Researcher: The target is a 2'-5' RNA ligase family protein from Aliidongia.

Target sequence: MTVAVVLDLDPSAATVLDWLAGTLEHSAGLPSYRQTYSQAGLGPHMALAAYETVYLADLAPRLDRWAAAEVPPTIRLGSLGVFGGPSGTLYLAPIVGPALLALHERFHMAFADLAPHRWPFYETGNWIPHVALAQNLDGLSLAGAVEALAPGFAPIDAQLPALRVISYDPLETLHLSMLGAGVF

Starting minibinder: GLSKKEEKKIKRKIRFALRRELQILQQALLKLVDEAEAESKAENAEEIANELREIIAEIVDAVDDIIIKTFS

Folding the sequences together gives this model.
């Protein structure tokens, strides 16, 4: 099954994103990430990697050990971005500094044995880090989403305290690890 | 004075300027909650912090409703 390994936003950052999602829903009449994720208990997150097939029983203790040794990073979501195409995405983009790139590289080096998902923008050297606000938008809806949020946008500071494994069919959490538990 | 077109343009500018400041205020308030949670030794610190986040969200929504009604 296809899985993503993601980092969750902290509760305070998630509260800000919830407000932005509400703006899309009520001011623009558009769906947000909340329609996709709410019934699965998922909040906003940033993917580190995705894989075509995993054996979770083998992977979970490795993820726990990796996560325990990592200090929860801080990021600044500094801009709005879009993925185009017939099913567009509006997302928040972090400022990408050396620490964030190094975190991503450490993850991929530790799990280099796993079969990557075919979408190329999870891979080192090709990574487009993003936090999705709305997905599956046609061109007019995507333009409307940008119009609703861009004129009033201010950067958002966030911490990433937890690593989560998500399946997509069905949508559910398969595993959760807290970052930094072994650093206390 | 101002034409209807000019009035709508000014209202739109004010609305988005206020919404930007509201986002900044929201983050400042949530940072105070984060700091209080991190410093607290109470067993229910996380529960109280989440209740405060919900209250902040409600206040922000109420202010945003006023902004939208006033400058639409």
């Amino acid at each position: 099954m296809t899985v993503a390994v993601v980092l969750d936003l902290d509760p305070s950052a998630a509260t800000v994103l919830d407000w932005l999602a509400g703006t899309l829903e009520h001011s623009a009449g558009l769906p947000s990430y909340r329609q996709t994720y709410s019934q699965a208990g998922l909040g906003p997150h940033m993917a580190l990697a995705a894989y075509e097939t995993v054996y979770l029983a083998d992977l979970a203790p490795r993820l726990d050990r990796w996560a325990a040794a990592e200090v929860p990073p801080t990021i600044r979501l500094g801009s709005l971005g879009v993925f185009g195409g017939p099913s567009g995405t509006l997302y928040l983009a972090p400022i990408v500094g050396p620490a964030l790139l190094a975190l991503h590289e450490r993850f991929h080096m530790a799990f280099a044995d796993l079969a990557p998902h075919r979408w190329p923008f999870y891979e080192t050297g090709n990574w487009i880090p993003h936090v999705a606000l709305a997905q599956n938008l046609d061109g007019l809806s995507l333009a409307g989403a940008v119009e609703a949020l861009a004129p009033g946008f201010a950067p958002i500071d966030a911490q990433l305290p937890a690593l989560r494994v998500i399946s997509y069919d069905p949508l559910e959490t398969l595993h959760l690890s807290m970052l930094g538990a072994g650093v206390f | 004075g101002l034409s209807k077109k000019e009035e709508k343009k000014i209202k739109r500018k004010i609305r988005f300027a206020l919404r930007r400041e509201l986002q900044i205020l929201q983050q400042a308030l949530l940072k105070l909650v984060d700091e209080a949670e991190a410093e607290s030794k109470a067993e229910n610190a996380e529960e109280i912090a989440n209740e405060l986040r919900e209250i902040i969200a409600e206040i922000v929504d109420a202010v945003d409703d006023i902004i939208i009604k006033t400058f639409s």

Modeller: All structures and binding effects here are computed rather than measured, and could be mistaken.

Researcher: Would the R53→M variant lose grip on the target?

Modeller: Yes, its predicted grip loosens. R53, on the binder's second helix, rests against target P11 and hydrogen-bonds to S12. Methionine cannot form that bond and only grazes target P11, S12 and T15, which probably explains the loss.

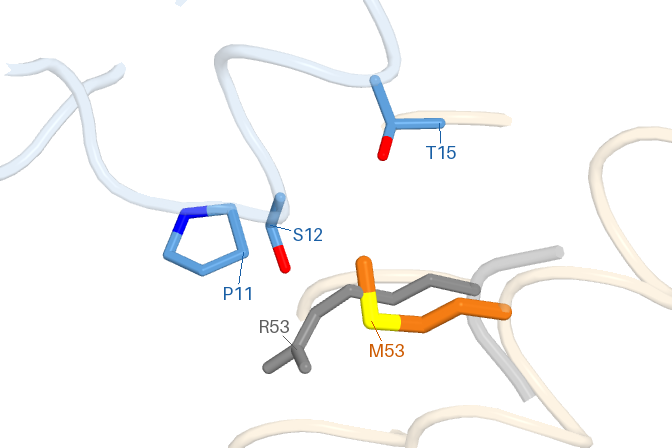
R53→M beside target P11, S12 and T15, with the old side chain gray, the new one orange and target residues blue. In every panel, a dashed line is a polar contact in that particular model; the discussion ignores those that don't recur across predictions.

Researcher: What does D61→I do to binding?

Modeller: Decline, and a steep one in the prediction. D61, also on the second helix, only brushes target W19, yet with isoleucine there is no reliable bound arrangement. So marginal a contact doesn't explain this.

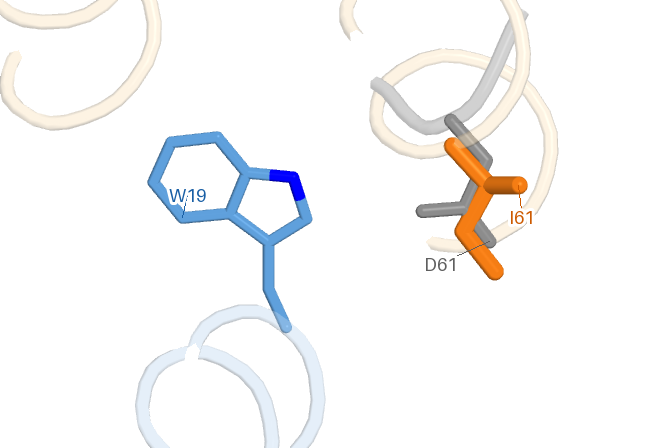
D61→I laid onto the starting design's pose, with target W19.

Researcher: Does I24→Y strengthen the binder's hold?

Modeller: No, predicted binding gets far weaker. I24, on the first helix, sits against A154 in a target loop. The tyrosine variant cannot be placed with confidence, so I can only suggest that its ring is too bulky there.

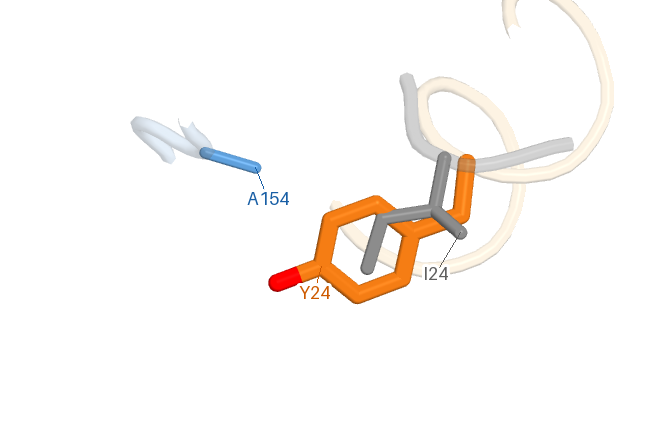
I24→Y laid onto the starting design's pose, with target A154.

Researcher: If I drop Q27→I from the panel, do I miss a better binder?

Modeller: No, expected binding falls sharply. From the first helix, Q27 hydrogen-bonds to the backbone of target P155 and D157 and lies against I156. The variant has no dependable docking position, plausibly because isoleucine offers those backbone groups no polar partner.

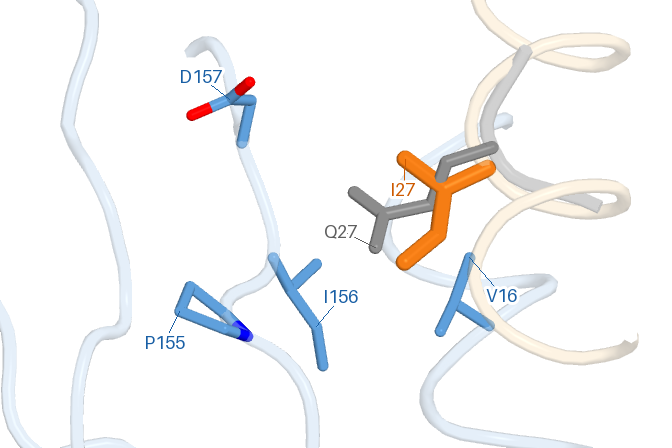
Q27→I laid onto the starting design's pose, with target V16, P155, I156 and D157.

Researcher: What happens if we go with D61→K?

Modeller: Predicted binding gets much weaker. Reversing the charge near target W19 leaves the binder's placement uncertain, as isoleucine does. Again, the aspartate's faint contact offers no clear reason.

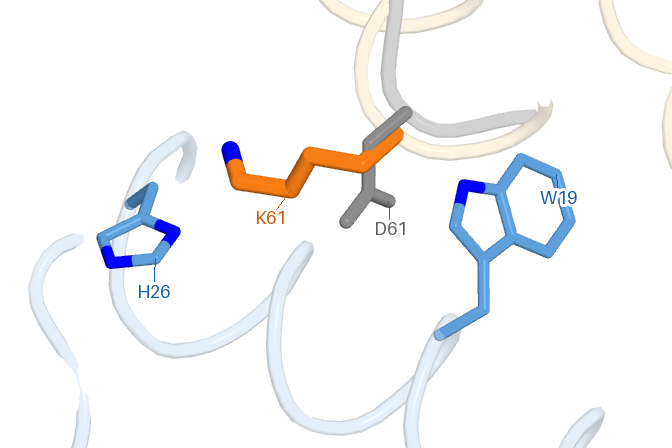
D61→K laid onto the starting design's pose, with target W19 and H26.

Researcher: Would L30→Q loosen the grip?

Modeller: Yes, greatly, in the model. L30, on the first helix, covers S12 and T15 of a target helix. Glutamine still meets S12 and hydrogen-bonds to its backbone, but leaves T15. Elsewhere, binder R20 gains contact with target F153, while binder R53 loses both P11 and S12. Nonpolar cover seems worth more here than a new hydrogen bond.

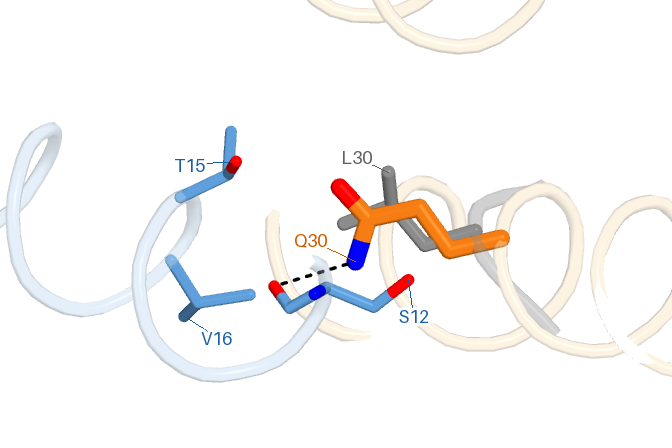
L30→Q with target S12, T15 and V16.

Researcher: Give me a verdict on R19→K.

Modeller: Improvement, as predicted. R19, on the binder's first helix, lies against target W19 and hydrogen-bonds to T23. Lysine keeps the tryptophan contact without that bond, and binder L22 now reaches W19 too. Perhaps the slimmer side chain lets the helix settle against the ring. This variant becomes the baseline.

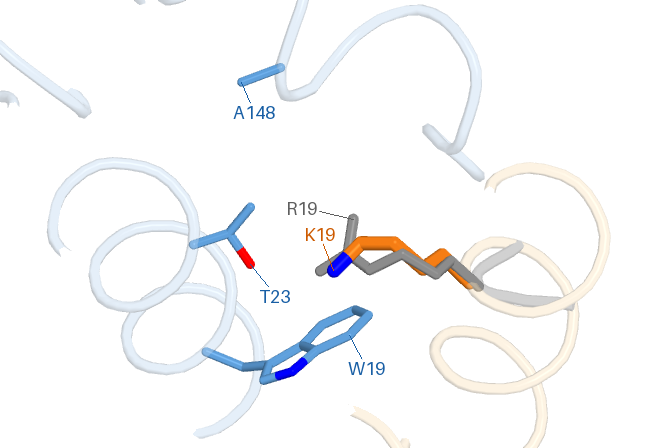
R19→K with target W19, T23 and A148.

Researcher: Does Q26→M strengthen the hold?

Modeller: Yes, computed binding strengthens. Q26, on the first helix, touches only target V16, whereas methionine spans T15, V16 and W19. A flexible, nonpolar side chain likely suits this largely hydrophobic face better than an amide. The baseline now carries R19→K/Q26→M.

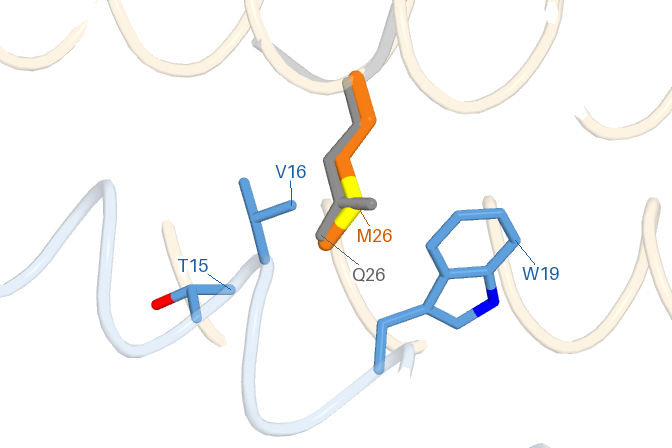
Q26→M with target T15, V16 and W19.

Researcher: Would leaving out E43→P mean missing a better binder?

Modeller: No, it is predicted to bind about the same. Position 43 lies in a binder loop, where neither glutamate nor proline keeps in contact with the target. The loop apparently tolerates the stiffer residue, but the baseline stays as it is.

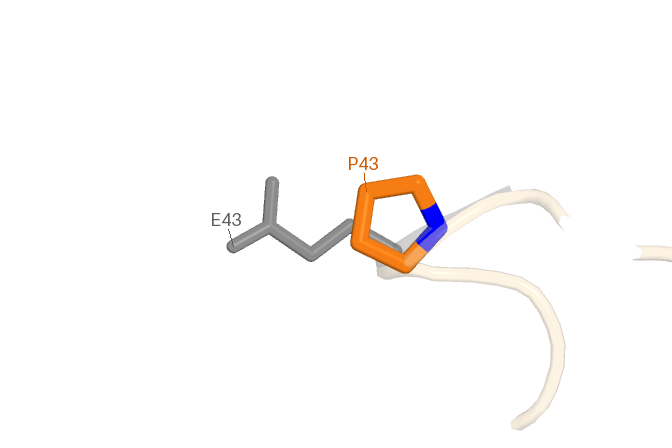
E43→P, with no target residue close enough to be drawn.

Researcher: What happens with D61→I on this baseline?

Modeller: Predicted binding is roughly unchanged, so the edit isn't kept. Isoleucine skims target W19 just as aspartate does. The same edit is very damaging in the starting design, so perhaps R19→K/Q26→M makes the interface more forgiving. The aspartate itself doesn't appear essential.

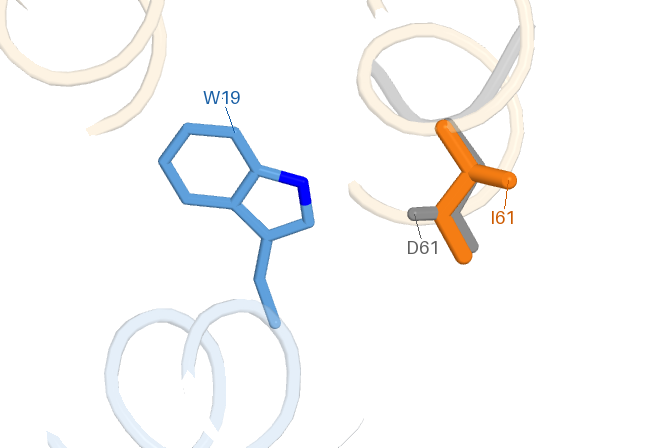
D61→I with target W19.

Researcher: Would the Q23→N variant lose grip?

Modeller: No, its modelled grip stays about level. Binder Q23, on the first helix, touches target V16, W19 and A154 and hydrogen-bonds to the A154 backbone. The shorter asparagine loses V16 and that bond. Meanwhile, binder K19 picks up contacts with target W19 and G152 and a hydrogen bond to T23, which may compensate. The baseline keeps glutamine.

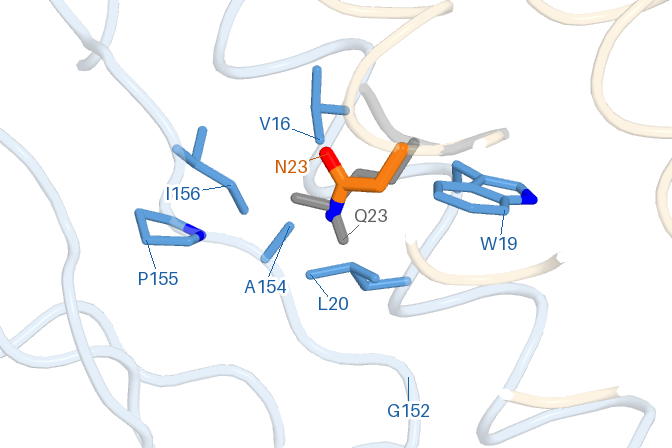
Q23→N with target V16, W19, L20, G152 and A154 to I156.

Researcher: How would you sum up L30→N?

Modeller: Decline, according to the prediction. Asparagine stays against target S12 and hydrogen-bonds to its backbone and to T15, while binder Q23 gains contact with target I156. But leucine's packing against T15 is gone. As with glutamine, added polar bonds seem a poor exchange for that cover.

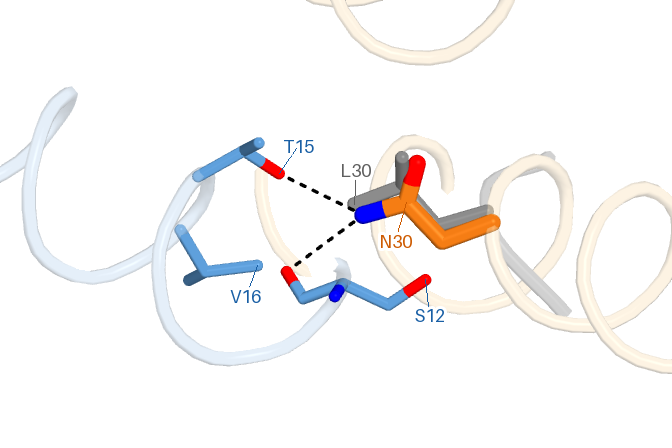
L30→N with target S12, T15 and V16.

Researcher: Does A38→K tighten the hold?

Modeller: No, expected binding stays roughly where it is. Neither residue at this first-helix position has a lasting target contact. Binder K19 gains contacts with target W19 and T23, including a hydrogen bond to T23, with no evident benefit. The baseline keeps alanine.

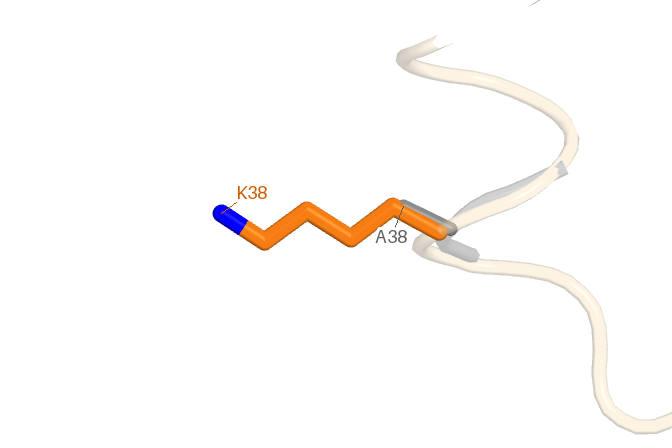
A38→K, with no target residue close enough to be drawn.

Researcher: If I skip R53→K, am I passing up a better binder?

Modeller: No, predicted binding declines. Lysine preserves the positive charge and the hydrogen bond to target S12 but loses P11, although binder Q27 gains contact with target V16. Methionine also gives up close contact with P11, so arginine's advantage may lie in covering the proline while bonding to the serine.

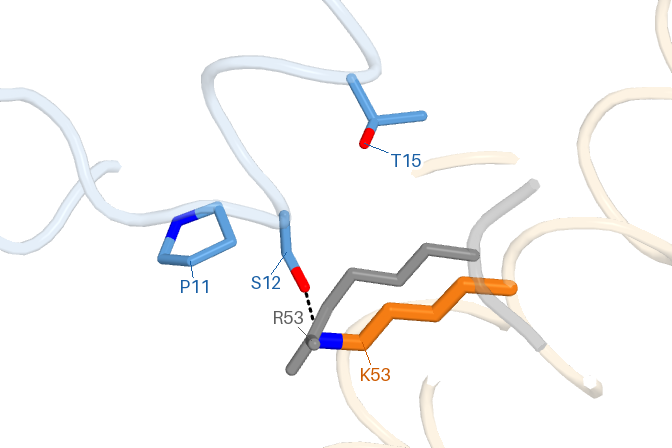
R53→K with target P11, S12 and T15.

Researcher: And what does D34→N do to binding?

Modeller: Very little, in the prediction. D34, on the first helix, hydrogen-bonds to target S12 and sits near the like-charged target D10. Asparagine keeps the bond and removes the charge, so any repulsion seems to cost little. The edit isn't carried forward.

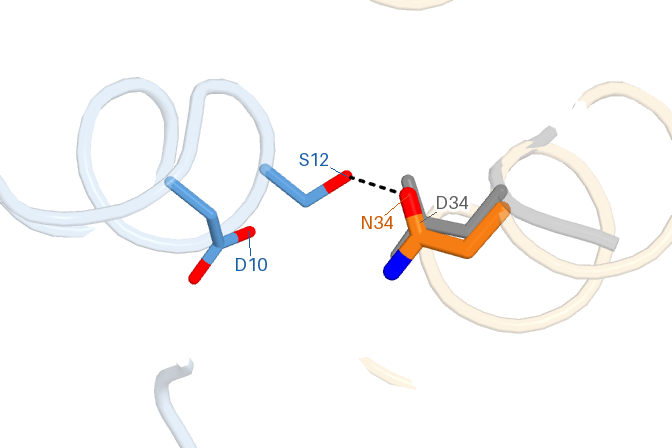
D34→N with target D10 and S12.

Researcher: Which design comes out best overall?

Modeller: The one carrying R19→K/Q26→M. It is predicted to bind far better than the starting design, with a confidently modelled interface.

Final sequence: GLSKKEEKKIKRKIRFALKRELQILMQALLKLVDEAEAESKAENAEEIANELREIIAEIVDAVDDIIIKTFS

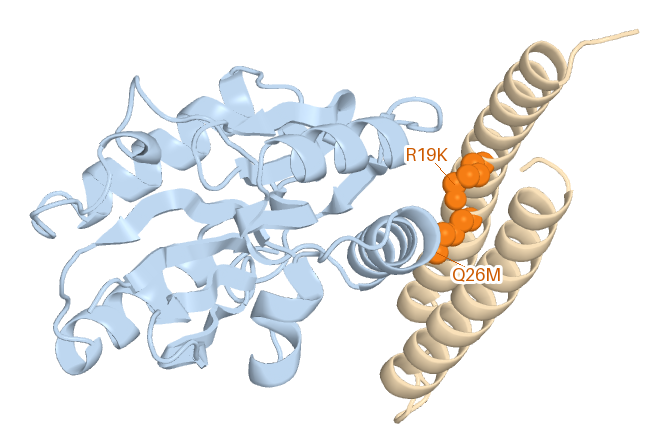
The final complex, with the target pale blue, the binder pale orange and the side chains that differ from the start as orange spheres.

Researcher: So what does this target want from a binder?

Modeller: The predictions favor nonpolar cover along the target helix that bears S12, T15, V16 and W19, with methionine at binder position 26 and leucine at 30. Binder L22, V60 and D64 also meet W19, the last with a hydrogen bond. Lysine is preferred to arginine at binder position 19, though its own contacts come and go. Arginine is favored at 53, where it engages target P11 and S12, and either aspartate or asparagine at 34 can bond to S12.

Along the target's loop and strand from P151 to D157, binder F16 and I24 supply packing, while R20, Q23 and Q27 hydrogen-bond to the backbone. Position 27 appears to need its polar side chain, whereas 23 tolerates a shorter amide.

The predictions argue against amides at binder position 30, tyrosine at 24, isoleucine at 27, and methionine or lysine at 53. Position 61 calls for caution, since its tolerance depends on the rest of the binder, and the edits at 38 and 43, away from the target, offer no predicted gain.